The target is a TerB family tellurite resistance protein from Haliscomenobacter sp., possibly a single domain of it. The site is a mostly helical surface where nonpolar side chains lie among charged and polar ones.

Target sequence: MDTTQLYDALGELIYAVAKVDGLVQDTEISKLKEVLENHPWSNEIKWSFDYENRKENTPDEAFAKALQTCKDFGPSAEYAFVIEVLQAVSEASDGTSVQESGLIDRFQQELTGYFQRQ

Starting nanobody: QVQLVESGGGLVQAGGSLRLSCAASGRTLRLFIVGWFRQAPGKERESVAAIIFSSGETHYADSVKGRFTISRDNSKNTVYLQMNSLKPEDTAVYYCAADYLVGGINFGNYRYWGQGTQVTVSS

In silico complex, binder last:
């Protein structure tokens, strides 16, 4: 698994959380750009997000694919960063919805449980 | 984006007790592991205790097991360190730190740190 695949999965994950309420808001897109500003892979993450958004894949499909890619990639310091991004993006409109917080919680719990069993 | 403020430090005689608090603002600690660290003069900073905020699962350094208790209050977005049976060797600046928990526990490179609170245990 190469590094590009990881960052594509992170963009896909961010899309899933942003889309889970049915509409990706402009405030969420603006916040994503802001929090990624200095990340070395920001362009790949944003490209992946934009690709998923244009295709309008379901949040569940995007989440499941992204999560499996992260599991296949293995442990990475980037997962703490991406959770920070997920929180910031989900808070960018009217605060984090139950659906958004639920996906973020599932990501944390699934990866932590998976890597502990390895 | 998370600010951590420690309180509750001070001077106490050996055998005494202190309760430290770490209040978080800016963001809920729900997704975080929160740790207490300490640094005595001339020594490396060391982990003392940690709590996974969502589950309440705790971890302790061997030197404090049975004497210190870490706990949290979800409604106040706050973590506590109850320190009992204090010894002069517990004298240090105590720091609260937090990091997102995912994929494994970070033991020394937390993203957010407080400014520290001094604990001095006299003999």
């Amino acid at each position: 698994m190469d590094t590009t695949q990881l960052y594509d999965a992170l963009g896909e994950l961010i899309y899933a959380v942003a889309k889970v309420d049915g509409l990706v808001q402009d405030t969420e897109i603006s916040k994503l750009k802001e929090v990624l500003e200095n990340h070395p892979w920001s362009n790949e993450i944003k490209w992946s997000f934009d690709y998923e958004n244009r295709k309008e894949n379901t949040p569940d499909e995007a989440f499941a694919k992204a999560l499996q890619t992260c599991k296949d990639f293995g442990p990475s310091a980037e997962y703490a960063f991406v959770i920070e991004v997920l929180q910031a993006v989900s808070e960018a409109s009217d605060g984090t919805s139950v659906q958004e917080s639920g996906l973020i919680d599932r990501f944390q719990q699934e990866l932590t449980g998976y890597f502990q069993r390895q | 984006q998370v600010q951590l403020v420690e309180s509750g430090g001070g001077l106490v005689q050996a055998g005494g007790s202190l309760r430290l608090s770490c209040a978080a603002s800016g963001r809920t600690l729900r997704l975080f592991i929160v740790g207490w660290f300490r640094q005595a003069p001339g020594k490396e900073r060391e982990s003392v205790a940690a709590i996974i905020f969502s589950s309440g699962e705790t971890h302790y350094a061997d030197s404090v097991k049975g004497r210190f208790t870490i706990s949290r209050d979800n409604s106040k977005n706050t973590v506590y360190l109850q320190m009992n049976s204090l010894k002069p060797e517990d004298t240090a600046v105590y720091y609260c730190a937090a990091d997102y928990l995912v994929g494994g526990i970070n033991f020394g490179n937390y993203r957010y740190w407080g400014q520290g609170t001094q604990v001095t245990v006299s003999s």

Numbering runs sequentially along each chain, not by an antibody scheme. All structures and binding effects here are computed, not measured, and may be mistaken.

The nanobody initially engages through two loops. In CDR1, R27 and R30 form salt bridges with target E91 and D105, and L31 rests nearby. In CDR3, Y100 and V102 lie against the helix bearing target A80, while R111 and Y112 meet target E84. Each candidate is compared with the parent sequence, the best design so far.

The first candidate carries D99→Y in CDR3 and is predicted to bind worse. The aspartate only grazes target A80, and with tyrosine no reliable binding pose emerges. So slight a contact explains little, though a bulky ring might disturb the loop's shape.

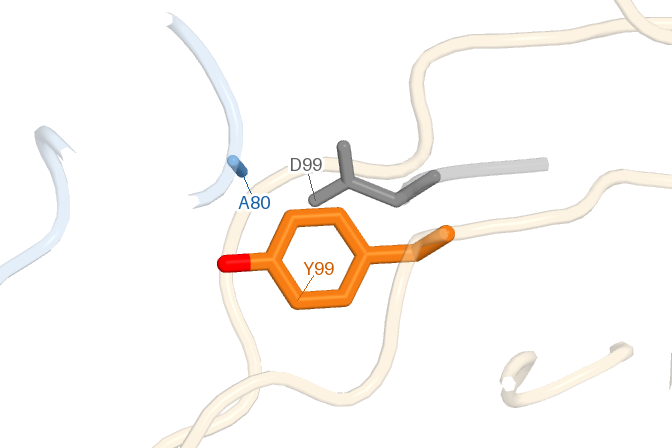
D99→Y beside target A80, with the old side chain gray, the new one orange and target residues blue. Here and below, any dashes link polar atoms that lie close in one sampled model; the text goes by what most predictions agree on, which may be fewer bonds.

Next door, Y100→K is computed to be strongly unfavorable. The tyrosine lies across target A80, I83, E84 and Q87 and hydrogen-bonds to Q87, whereas the lysine candidate has no dependable pose. A positive charge might seem to suit E84, but a thin, flexible chain probably cannot replace the ring's broad surface.

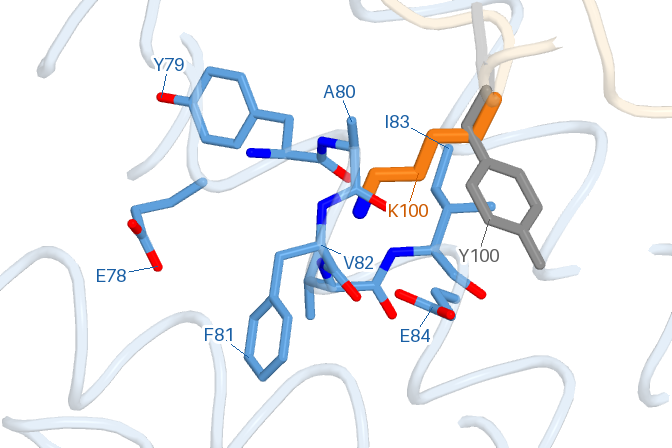
Y100→K laid onto the parent's pose, with target residues including A80, I83 and E84.

With Y100→I, predicted affinity is lower, and the nanobody's placement is again uncertain. Isoleucine is nonpolar, but it is shorter than tyrosine and cannot hydrogen-bond to target Q87 through its side chain. Hydrophobicity alone appears insufficient.

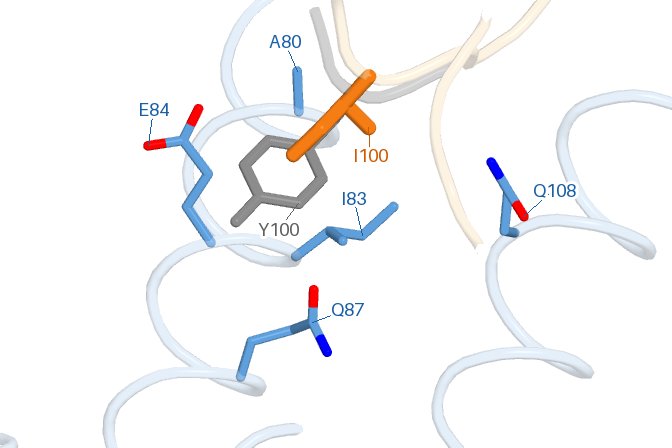
Y100→I with target A80, I83, E84, Q87 and Q108.

In CDR1, L31→N gives a poorer predicted binder. The leucine nestles among target Q87, I104, D105 and Q108, and its backbone hydrogen-bonds to Q108. With asparagine the pose cannot be trusted. The two residues are similar in size, which suggests that the spot prefers a nonpolar side chain.

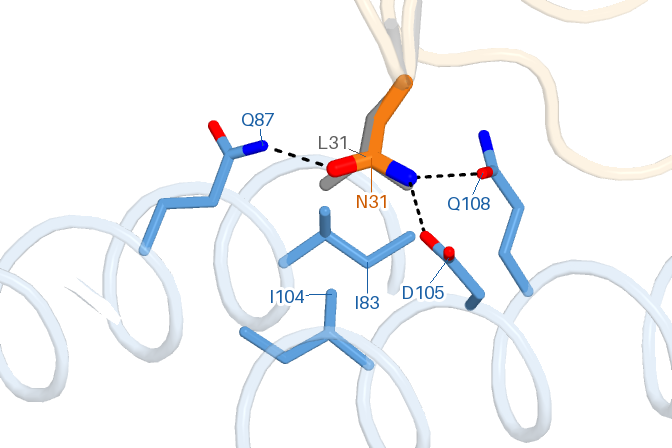
L31→N with target I83, Q87, I104, D105 and Q108.

The CDR3 mutation L101→I is predicted to be advantageous and joins the parent sequence. Both residues make the same backbone hydrogen bond to target Q108, so the contacts do not explain the gain. Isoleucine branches closer to the backbone and may help steady the loop.

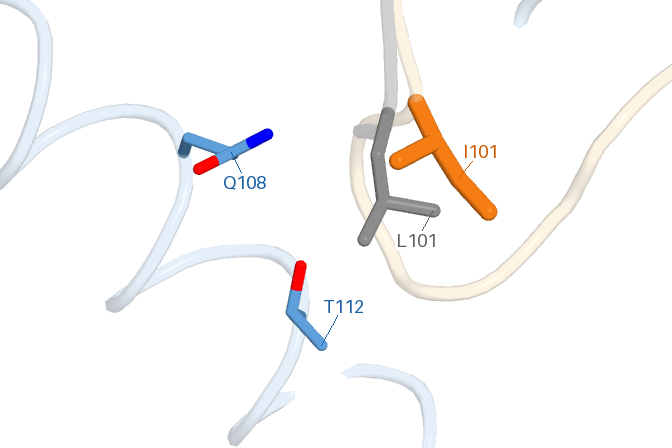
L101→I near target Q108 and T112.

Further along CDR3, N106→L is predicted to bind better and is also kept. The asparagine has no lasting contact with the target, while leucine settles against target F115, plausibly shielding nonpolar surface from water. The surroundings adjust too. Binder R27 gains a hydrogen bond to target Q87 and binder I101 leans on Q108, although binder G103 loses its backbone hydrogen bond to T112, and binder L31 and V102 draw away from D105 and I83, respectively.

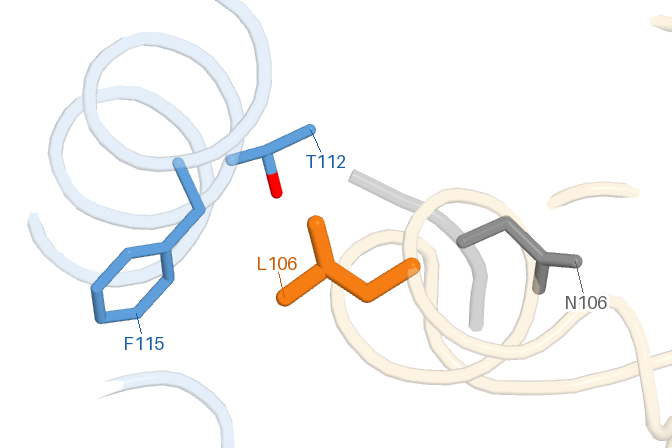
N106→L near target T112 and F115, with the old binder laid onto the new pose.

Predicted affinity is higher with V102→I, so the parent sequence now carries I101, I102 and L106. At this stage the valine touches target Y79, A80 and Q108, with a backbone hydrogen bond to Q108. Isoleucine keeps all of this and also reaches target L111 and T112, while binder L31 regains D105. The extra carbon seems to fill spare room between the helices.

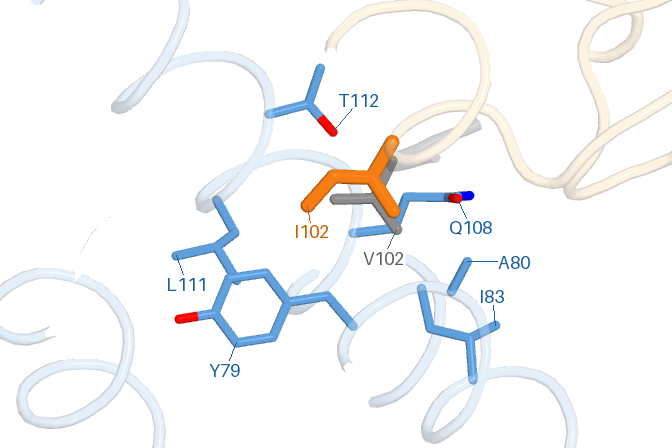
V102→I among target Y79, A80, I83, Q108, L111 and T112.

The candidate with F107→H in CDR3 is a poorer predicted binder. Phenylalanine covers target P75, S76 and A77, where a loop leads into a helix, but histidine makes no consistent contact. Its smaller, more polar ring probably suits this patch less well. Binder R27 and Y100 gain polar contacts with target E84, but binder R111 loses its salt bridge there and binder I102 lets go of A80 and T112.

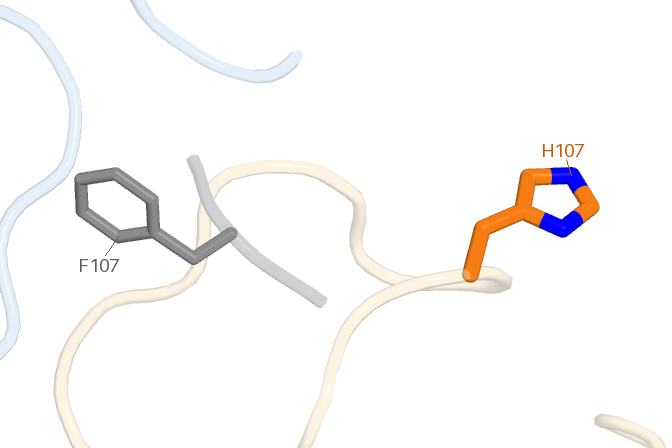
F107→H with the old binder laid onto the new pose and no target residue near enough to draw.

Back at position 101, I101→Y is predicted to be very damaging. Tyrosine keeps the backbone hydrogen bond to target Q108 and adds a hydrogen bond to Q116, but gives up isoleucine's packing against Q108. Among other rearrangements, neighboring I102 loses its own backbone bond to Q108 and its contact with T112. The large ring may unseat the loop, costing more than the new hydrogen bond returns.

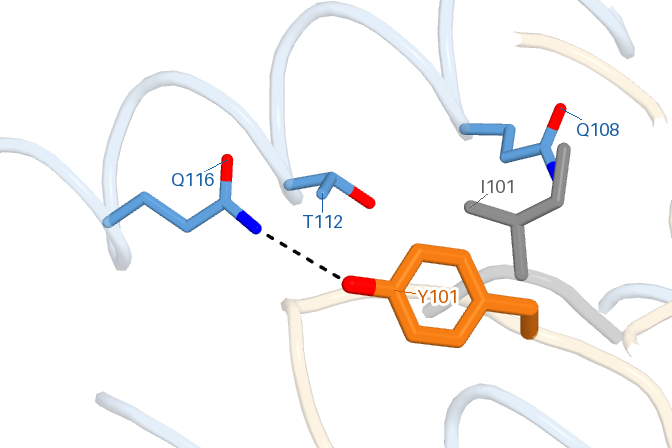
I101→Y with target Q108, T112 and Q116.

Shortening a side chain with L106→V makes predicted affinity much lower. Valine still touches target F115 and now meets T112 as well, while binder I102 stops packing against Q108. These changes hardly account for so large a drop. Perhaps leucine's longer reach lets it cover F115 without pulling the loop out of place.

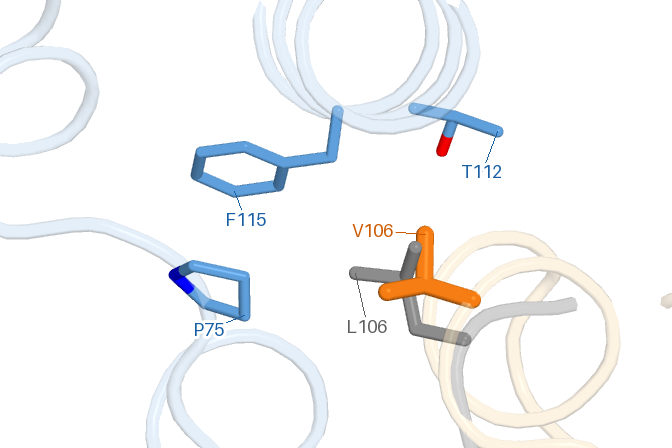
L106→V with target P75, T112 and F115.

The CDR3 mutation R111→K is predicted to be tolerated, with essentially no change, and the parent sequence keeps its arginine. Lysine preserves the salt bridge to target E84, although binder Y112 loses its hydrogen bond to that glutamate. Either positive side chain appears to serve.

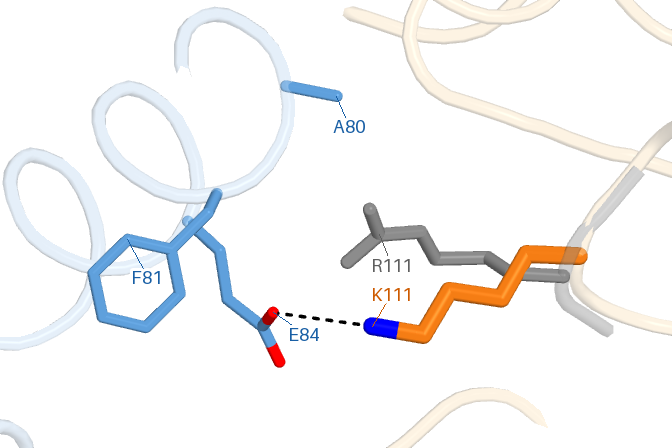
R111→K with target A80, F81 and E84.

In CDR1, F32→V is predicted to bind far worse. Phenylalanine only brushes target Q87, and valine only brushes Q108, yet the whole pose moves. Binder L31 leaves target Q87, I104 and D105, and binder R30 moves in against Q87 and I104, hydrogen-bonding to S101. The ring probably supports the loop that positions L31, a reminder that a residue can matter while scarcely meeting the target.

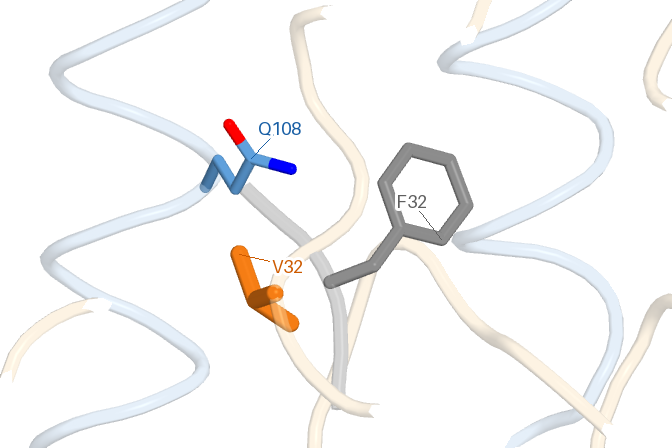
F32→V near target Q108, with the old binder laid onto the new pose.

The candidate bearing Y100→R is a much poorer predicted binder. Tyrosine's packing and hydrogen bond to target Q87 give way to a complex with no reliable pose. Arginine has a flat tip that can donate hydrogen bonds, but as with lysine, its charge may be out of place over target A80 and I83.

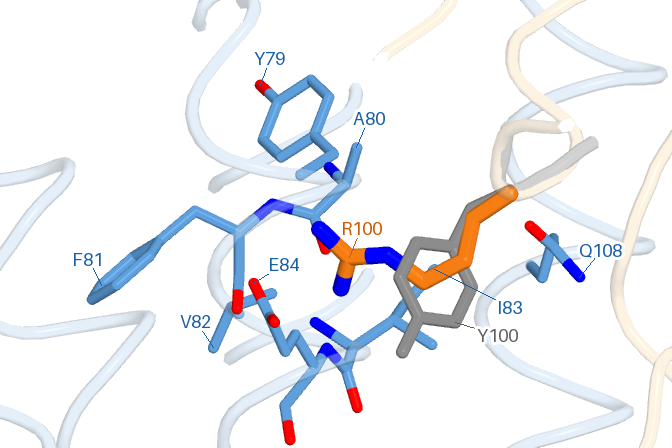
Y100→R laid onto the parent's pose, with target residues including A80, I83, E84 and Q108.

Replacing the CDR1 leucine through L31→E is computed to be highly unfavorable, and this candidate also lacks a trustworthy pose. Glutamate would put a negative charge where leucine touches nonpolar I104 and acidic D105 on the target. Together with the asparagine result, this suggests that polarity is unwelcome, perhaps especially when it adds repulsion.

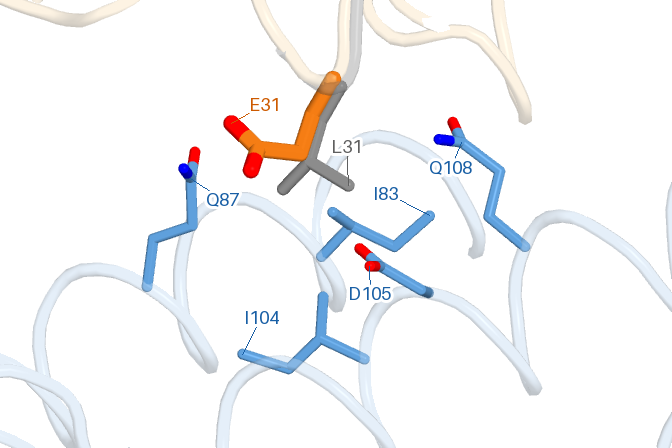
L31→E laid onto the parent's pose, with target I83, Q87, I104, D105 and Q108.

Removing just a hydroxyl with Y100→F leaves predicted affinity far lower. The ring still lies on target A80, I83, E84 and Q87, but the hydrogen bond to Q87 is gone. Binder R27 also leaves Q87 and trades its salt bridge with E91 for one with E84, and binder I102 loses A80. The hydroxyl therefore seems to help organize contacts beyond its own.

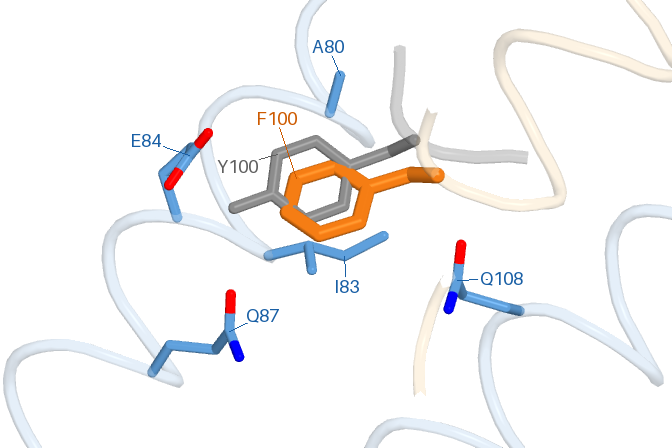
Y100→F with target A80, I83, E84, Q87 and Q108.

The best design combines L101→I, N106→L and V102→I. It has a confidently modelled interface and is predicted to bind far better than the starting nanobody.

Final nanobody: QVQLVESGGGLVQAGGSLRLSCAASGRTLRLFIVGWFRQAPGKERESVAAIIFSSGETHYADSVKGRFTISRDNSKNTVYLQMNSLKPEDTAVYYCAADYIIGGILFGNYRYWGQGTQVTVSS

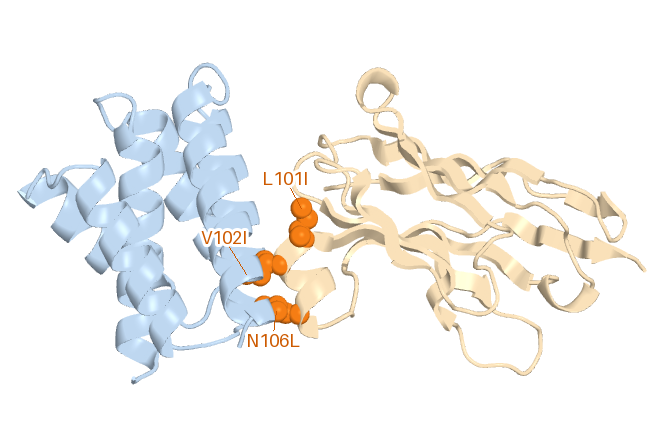
The final complex, with the target pale blue, the binder pale orange and the side chains that differ from the start as orange spheres.

For this target, the predictions favor a nonpolar CDR3 surface held in register by hydrogen bonds. Binder position 100 wants tyrosine, with its ring over target A80 and I83 and its hydroxyl available to Q87. Isoleucines suit 101 and 102, whose backbones bond to target Q108, with 102 reaching Y79 and L111. Leucine at 106 covers target F115, and phenylalanine at 107 covers P75 to A77. In CDR1, leucine suits 31, apparently supported by phenylalanine at 32. Either arginine or lysine at 111 pairs with target E84, while binder R27 and R30, never varied, pair with E91 and D105.

The predictions disfavor polar or acidic residues at 31, tyrosine at 99 or 101, valine at 32 or 106, histidine at 107, and every replacement tried for Y100, even phenylalanine.